The target is a DUF3253 domain-containing protein: MSERDDRIEIENAVSPGHRQRVDRAKYTAMRDALLAVLPAAPPGLSVAEAKDALLPGLPEALFPGGAKAGWWLKAVQLDLEAKGTIERAPGKPVRLFKRPPR

The starting antibody Fv, numbered sequentially along each chain, is: VH: QITLKESGPTLVKPTQTLTLTCTVSGFSFTDLTLNWIRQPPGKALEWLGVIDDEGEKYYNAAFMSRLTITKDNSKNQVVLTMNNMDPVDTATYYCARQEEDELGRTLNYWGQGTLVTVSS VL: DIQMTQSPSSLSASVGDRVTITCKASQDLDDWLAWYQQKPGKAPKLLIYDGDKRFTGVPDRFSGSGYGTDFTFTISSLQPEDIATYFCQQIVTIFLTFGQGTKLEIK

A model of the two together, with the target as the first chain:
């Protein structure tokens, strides 16, 4: 049993095998905000478009004035990609969409 | 204002253990993510490892068998311990603060560096 | 590990020249790359983050561009005080990796 239930281990699609422990509440809030704005079909949103769209949905208490939103978006993106929850569409810039549940 | 200062400079004999401290001022020490990076003379930067604000540690695989990074909250210090030093470990050692805001994982505050010389 | 390869390894240029340095990543970084300047005997300084954003106080002549795996750092008009080694860093993972550096000298 973990001594730090307030943290969650995340993966990184760009650097497989490297794991990091991050704040659970901030991770969860960013994950929910990202999944709420991403389309369920390609090509999806660019990372910049997704950030702009999700900012209004971030809890102010966890992200005062949107602080650190860019950092958390990238961390959550790379974890969800590693888990297959979201995917990148081909091309530039990187565009993200939700993978349909099976 | 954040200030980082490495202890030293240090002369170490081969096989001995290096201990360096990075003393932090001007910022809440418990909220810091601090990296150790070294630079052999005339060569590229080598990342050694990091200790985050919650005390989680991550090491470069090439060094992890002989490297320990810890925090000493009572002294506002991050401590690097590296066992079994060899002349190839001669380098300038830096501590650097990692940002977790819009600057991402950049290193925008560095200590001045400390020379570690490993020789007989 | 994410590997960062810089080109060229060294560069000689005249005051006023446009200087270009490239950094190639082994993985798609999106825009998560930083550039640093290190003057002889000094600690590195952050110049550029997120591929193209200048850090506070960095002169306009320094710029970055690129996306994905190919990134470019540019000095639009080289000044004598720009003699330094420049290197890139991926800012995607807590396991940091740096480019090997580009040593810039004045002719």
């Amino acid at each position: 049993m973990s001594e730090r239930d307030d943290r969650i281990e995340i993966e990184n699609a760009v650097s497989p095998g490297h794991r990091q422990r991050v704040d659970r509440a901030k991770y969860t809030a960013m994950r929910d905000a990202l999944l709420a704005v991403l389309p369920a079909a390609p090509p999806g949103l660019s990372v910049a478009e997704a950030k702009d769209a999700l900012l209004p949905g971030l809890p102010e208490a966890l992200f005062p004035g949107g602080a650190k939103a860019g950092w958390w978006l990238k961390a959550v993106q790379l974890d969800l990609e590693a888990k297959g929850t979201i995917e990148r569409a081909p091309g530039k810039p990187v565009r993200l969409f939700k993978r349909p549940p099976r | 204002q954040i200030t980082l200062k490495e202890s030293g400079p240090t002369l170490v004999k081969p096989t001995q253990t290096l201990t360096l401290t990075c003393t932090v001022s001007g910022f809440s020490f418990t909220d810091l993510t601090l990296n150790w990076i070294r630079q052999p003379p005339g060569k590229a930067l080598e990342w050694l490892g990091v200790i985050d604000d919650e005390g989680e540690k991550y090491y470069n695989a090439a060094f992890m068998s002989r490297l320990t990074i810890t925090k000493d909250n009572s002294k506002n210090q991050v401590v690097l311990t590296m066992n079994n030093m060899d002349p190839v470990d001669t380098a300038t050692y830096y501590c650097a603060r990692q940002e977790e805001d819009e600057l991402g994982r950049t290193l925008n505050y560095w200590g001045q560096g400390t020379l570690v010389t490993v020789s007989s | 590990d994410i590997q960062m390869t810089q080109s060229p390894s060294s560069l000689s240029a005249s005051v006023g020249d446009r200087v270009t340095i490239t950094c190639k990543a082994s993985q798609d970084l999106d825009d998560w790359l930083a550039w640093y300047q290190q003057k002889p005997g000094k600690a590195p300084k952050l110049l550029i983050y997120d591929g193209d954003k200048r850090f506070t106080g960095v002169p306009d002549r320094f710029s970055g561009s690129g996306y994905g795996t190919d990134f470019t750092f540019t000095i639009s008009s080289l000044q004598p005080e720009d003699i330094a080694t420049y290197f890139c860093q991926q800012i995607v993972t807590i396991f940091l990796t740096f480019g090997q550096g580009t040593k810039l000298e004045i002719k």

All structures and binding outcomes here are computed predictions, not laboratory measurements.

Step 1 makes heavy-chain Y58L in CDR-H2, where Tyr58 rests against target Gln20 and hydrogen-bonds to the Arg21 backbone. Predicted association is strongly disfavored relative to the starting design. The variant cannot be placed reliably, so its contacts are unknown, although leucine has no hydroxyl to sustain that hydrogen bond.

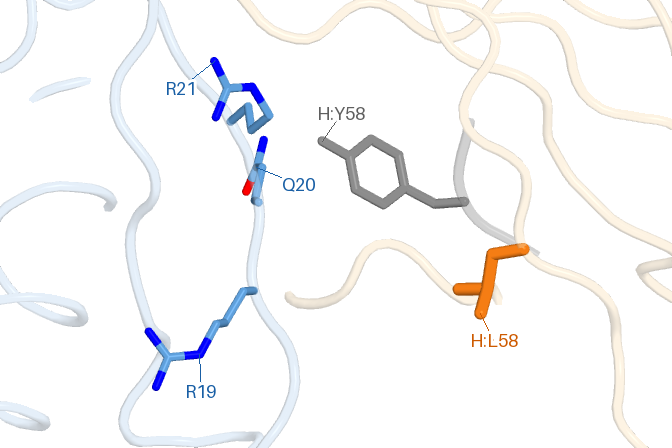
Heavy-chain Y58L with target Arg19, Gln20 and Arg21, showing the old side chain in gray, the new in orange and target residues in blue. The close-ups each come from a single predicted structure, whose polar contacts are dashed; the description keeps to bonds found in a majority of the models.

Step 2 makes heavy-chain R105Y in CDR-H3, where Arg105 lies against target Trp71. Predicted affinity is greatly improved, and this variant becomes the running best. Tyr105 keeps the Trp71 contact and hydrogen-bonds to target Gln20, suggesting that the site suits an aromatic ring with a polar tip. Elsewhere, light-chain Ile91 gains a backbone hydrogen bond to target Lys74, and heavy-chain Glu100 leaves Trp71.

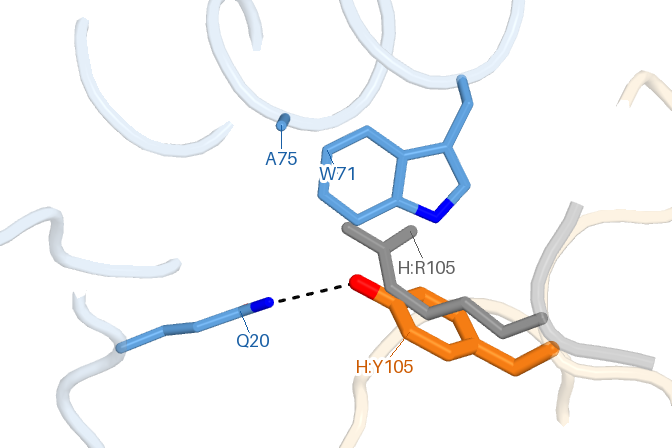
Heavy-chain R105Y with target Gln20, Trp71 and Ala75.

Step 3 makes heavy-chain Y58N, replacing the tyrosine that meets target Gln20 and Arg21. Owing to this mutation, the modelled complex weakens, so Tyr58 stays. Asn58 only grazes target Arg19 and Gln20. Since leucine also fares poorly, the position probably needs tyrosine's combination of reach, ring and hydroxyl.

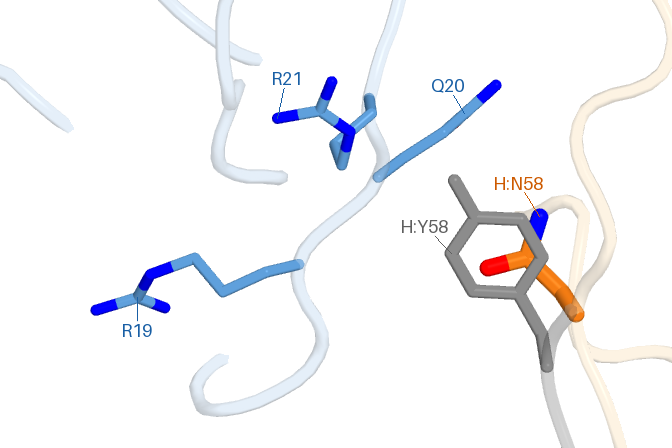
Heavy-chain Y58N with target Arg19, Gln20 and Arg21.

Step 4 combines light-chain W32D and F55L. Trp32 in CDR-L1 touches target Lys74 and Leu78, while Phe55 in CDR-L2 has no consistent partner. The predicted grip neither tightens nor loosens appreciably, and neither mutation is kept. Asp32 forms a salt bridge with Lys74, Leu55 stays unengaged, and light-chain Ile91 loses its bond to Lys74. The new charge pair may roughly offset the lost contacts.

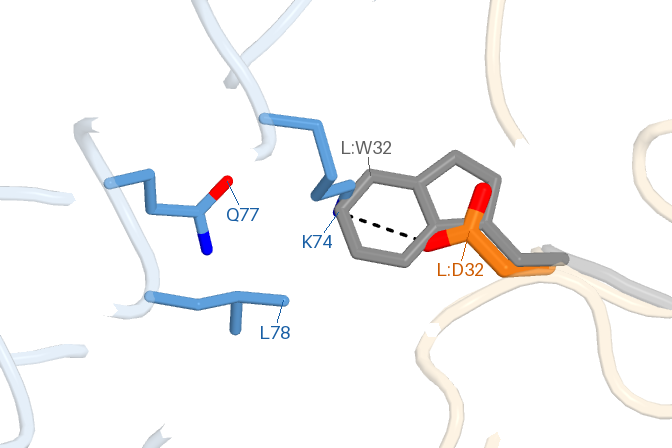
Light-chain W32D with target Lys74, Gln77 and Leu78.

Step 5 makes light-chain D30E in CDR-L1, where Asp30 currently contacts target Val94. Introduced into the running best, it produces a predicted gain in binding and is kept. Glu30 still touches Val94 and adds a hydrogen bond to target Gln77 and a salt bridge with Arg88. The extra methylene apparently brings these partners within reach, outweighing the nearby negative charge of target Glu81.

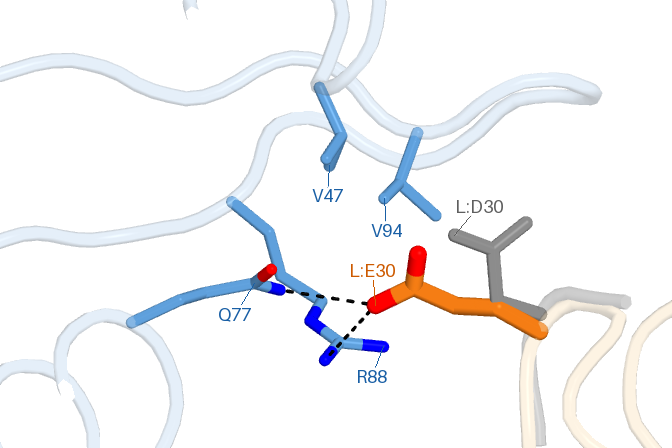
Light-chain D30E with target Val47, Gln77, Arg88 and Val94.

Step 6 combines heavy-chain E56D and light-chain V92I. Glu56 in CDR-H2 lies against target Arg21 in a salt bridge; Val92 in CDR-L3 touches target Val14 and hydrogen-bonds through its backbone to Asn12. The computed verdict is a gain, and both mutations are carried forward. The old contacts persist, while Asp56 adds a salt bridge with target Arg7 and the larger Ile92 reaches target Lys74 and Leu78. Better charge pairing, fuller packing or both could be responsible.

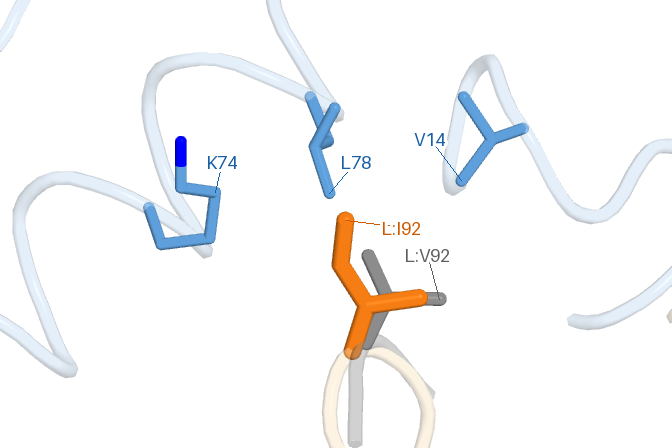
Light-chain V92I with target Val14, Lys74 and Leu78.

Step 7 combines light-chain D28N and W32Y in CDR-L1, where Asp28 pairs with target Arg88 and Trp32 rests on Lys74. Predicted association is strongly disfavored relative to the running best. Tyr32 retains Lys74, but Asn28 loses the salt bridge and merely brushes target Val14. The binder shifts, gaining heavy-chain polar contacts with target Lys68 and Arg7 but losing the bridge from heavy-chain Asp56 to Arg21. Removing the charge may contribute, although the two mutations are not separated here.

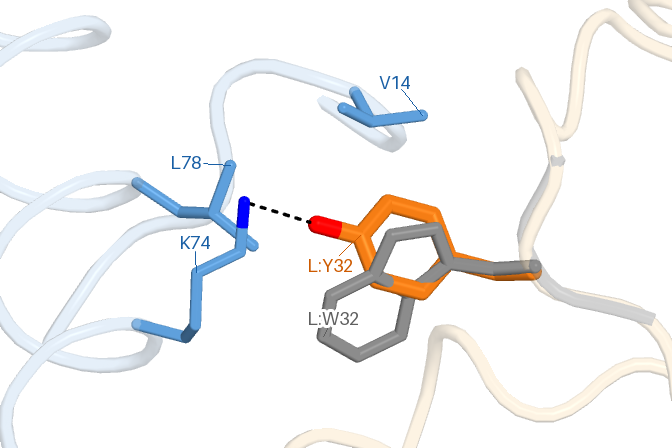
Light-chain W32Y with target Val14, Lys74 and Leu78, the old binder overlaid on the new pose.

Step 8 makes light-chain I92H, replacing a residue that contacts target Val14, Lys74 and Leu78 and bonds through its backbone to Asn12. Predicted affinity is severely compromised. His92 keeps Val14 and Leu78 but loses Lys74 and the hydrogen bond. A flat, polar ring probably fits here less well than a branched aliphatic group.

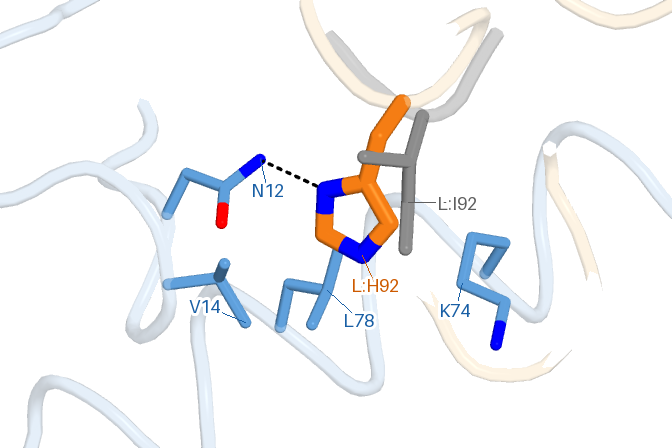
Light-chain I92H with target Asn12, Val14, Lys74 and Leu78.

Step 9 makes light-chain D28L at the aspartate paired with target Arg88. With this mutation, the complex is predicted to weaken. Leu28 makes only glancing contact with Val14 and Arg88, and light-chain Ile92 loses target Lys74. Together with step 7, this suggests that the negative charge at position 28 matters.

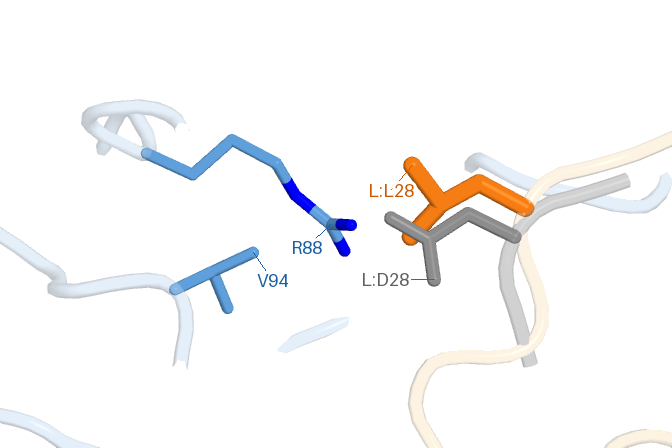
Light-chain D28L with target Arg88 and Val94.

Step 10 makes heavy-chain E54W in CDR-H2, where Glu54 leans on target Arg7. The modelled grip is essentially unchanged, and Glu54 stays. Trp54 spreads across target Asp6, Arg7 and Asp23, but covering such charged surface with a large ring may offer little advantage.

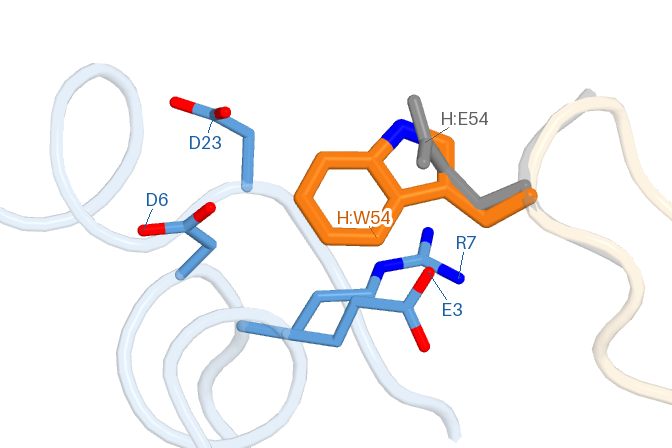
Heavy-chain E54W with target Glu3, Asp6, Arg7 and Asp23.

Step 11 makes light-chain E30L. In the running best, Glu30 now bridges both target Lys74 and Arg88, hydrogen-bonds to Gln77 and touches Val94. The mutation produces a predicted loss in binding. Leu30 lies against Arg88 and Val94, and light-chain Asp50 pairs with Lys74 as light-chain Ile92 loses it. Nonpolar contact seems unable to replace the glutamate's polar network.

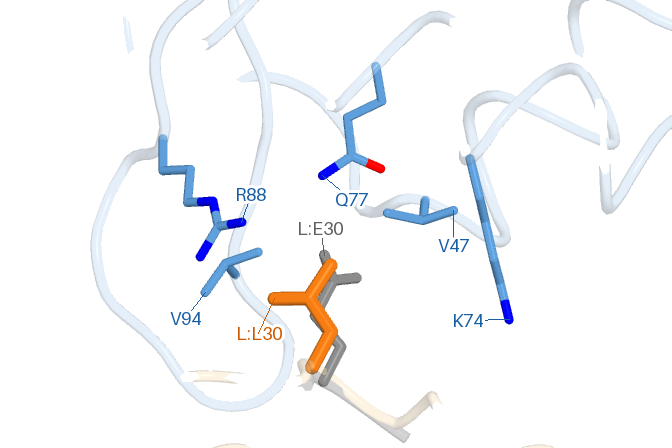
Light-chain E30L with target Lys74, Gln77, Arg88 and Val94.

Step 12 makes light-chain E30Y, replacing the same glutamate between target Lys74 and Arg88. The computed verdict is a loss. Tyr30 hydrogen-bonds to target Gln77, Glu81 and Arg88 and contacts Val94, while light-chain Ile92 again loses Lys74. Even these hydrogen bonds apparently do not make up for the salt bridges.

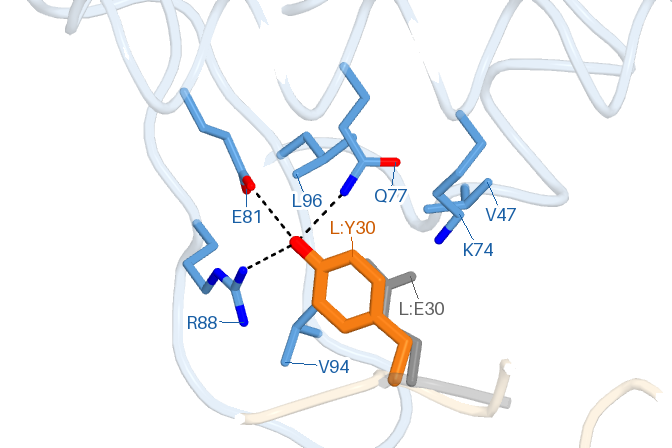
Light-chain E30Y with target Lys74, Gln77, Glu81, Arg88 and Val94.

Step 13 combines heavy-chain D56K and light-chain I92D. Asp56 pairs with target Arg7 and Arg21, and Ile92 sits among target Val14, Lys74 and Leu78. For this binder, predicted association is strongly disfavored. No dependable binding geometry emerges. A lysine facing arginines and a carboxylate in a largely nonpolar site are both plausible causes.

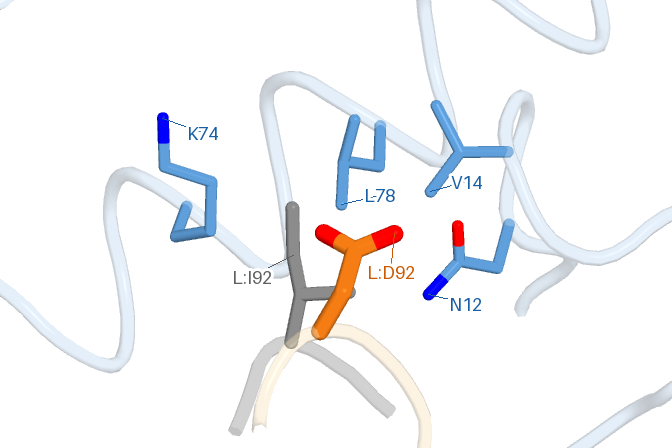
Light-chain I92D with target Asn12, Val14, Lys74 and Leu78, the variant overlaid on the earlier design's pose.

Step 14 combines heavy-chain Y105R and light-chain W32D. Tyr105 engages target Gln20 and Trp71, and Trp32 contacts target Lys74. Predicted affinity is compromised. Arg105 keeps Trp71 without the Gln20 hydrogen bond, and Asp32 pairs with Lys74, which light-chain Ile92 no longer touches. The reversion is the likelier cause, since step 2 isolates the benefit of tyrosine.

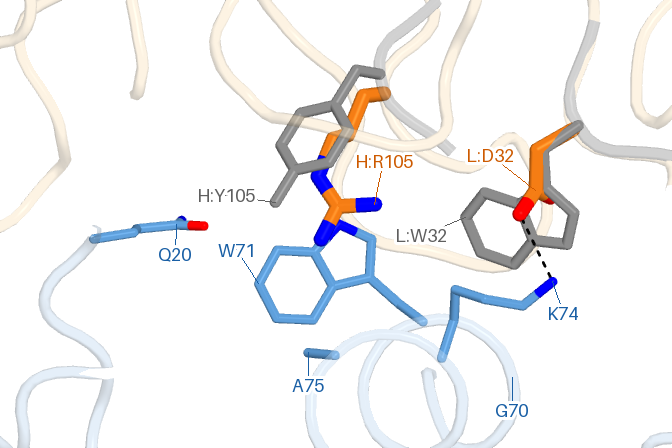
Heavy-chain Y105R and light-chain W32D with target Gln20, Trp71 and Lys74.

Step 15 makes light-chain E30T at the glutamate that engages target Lys74, Gln77, Arg88 and Val94. As a result, the modelled complex weakens sharply. Thr30 offers only a hydrogen bond to Lys74, probably because it lacks both the charge and the length to span the site.

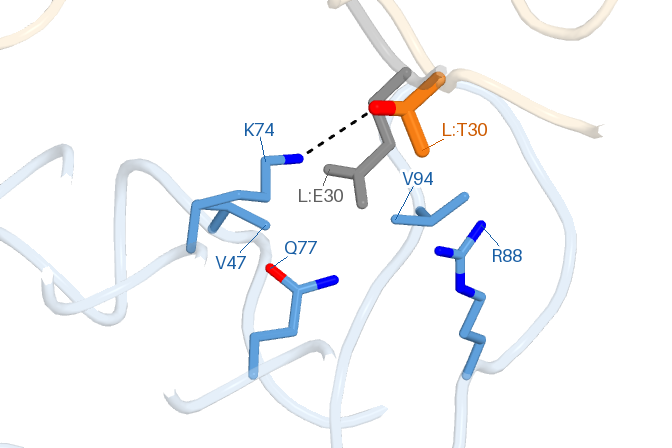
Light-chain E30T with target Lys74, Gln77, Arg88 and Val94.

Step 16 combines heavy-chain E100F and D101W in CDR-H3. Glu100 has no stable target contact, and Asp101 touches target Lys68. The predicted grip stays about the same, and neither mutation is kept. Phe100 meets target Trp71 through packing and a backbone hydrogen bond, while Trp101 retains Lys68. The contacts do not explain why no gain follows.

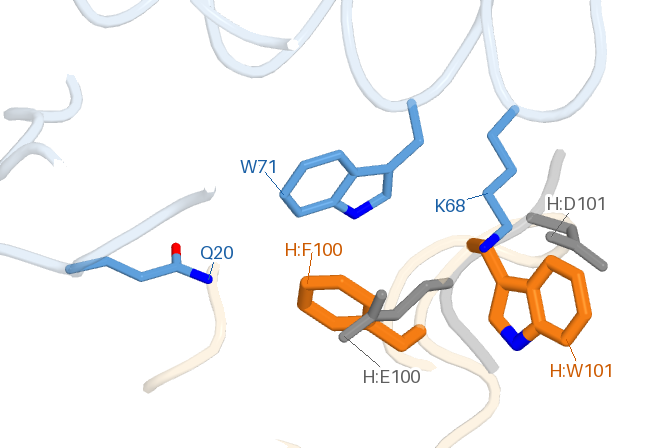
Heavy-chain E100F and D101W with target Gln20, Lys68 and Trp71.

The overall best is the design from step 6, carrying heavy-chain E56D and R105Y with light-chain D30E and V92I. It is predicted to bind far better than the start, with a confidently modelled interface.

Its sequence is: VH: QITLKESGPTLVKPTQTLTLTCTVSGFSFTDLTLNWIRQPPGKALEWLGVIDDEGDKYYNAAFMSRLTITKDNSKNQVVLTMNNMDPVDTATYYCARQEEDELGYTLNYWGQGTLVTVSS VL: DIQMTQSPSSLSASVGDRVTITCKASQDLEDWLAWYQQKPGKAPKLLIYDGDKRFTGVPDRFSGSGYGTDFTFTISSLQPEDIATYFCQQIITIFLTFGQGTKLEIK

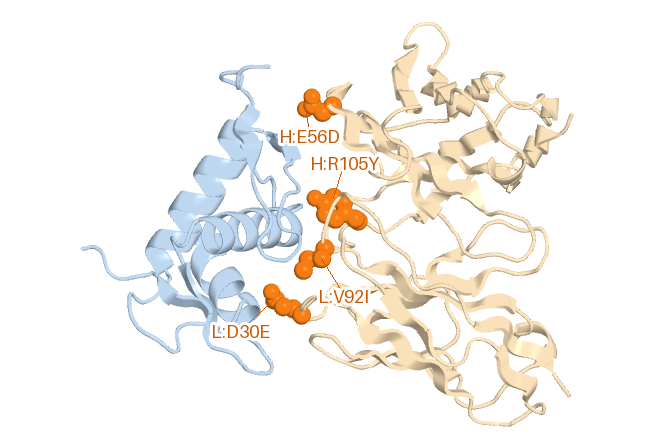
The final complex, with the target in pale blue, the binder in pale orange and side chains that differ from the start as orange spheres.

The predictions favor acidic side chains facing the target's basic residues: light-chain Glu30 reaching Lys74 and Arg88, light-chain Asp28 beside Arg88, and heavy-chain Asp56 between Arg7 and Arg21. They favor tyrosine at heavy-chain positions 58 and 105, combining packing and hydrogen bonding around target Gln20, Arg21 and Trp71. Light-chain position 92 suits a branched aliphatic residue against target Val14 and Leu78, although the gain with Ile92 cannot be separated from that with Asp56.

The predictions argue against shortening heavy-chain Tyr58, neutralizing light-chain positions 28 or 30, and placing a polar group at light-chain position 92. Added aromatic bulk at heavy-chain position 54, or at 100 and 101 together, brings more contact but no clear predicted benefit.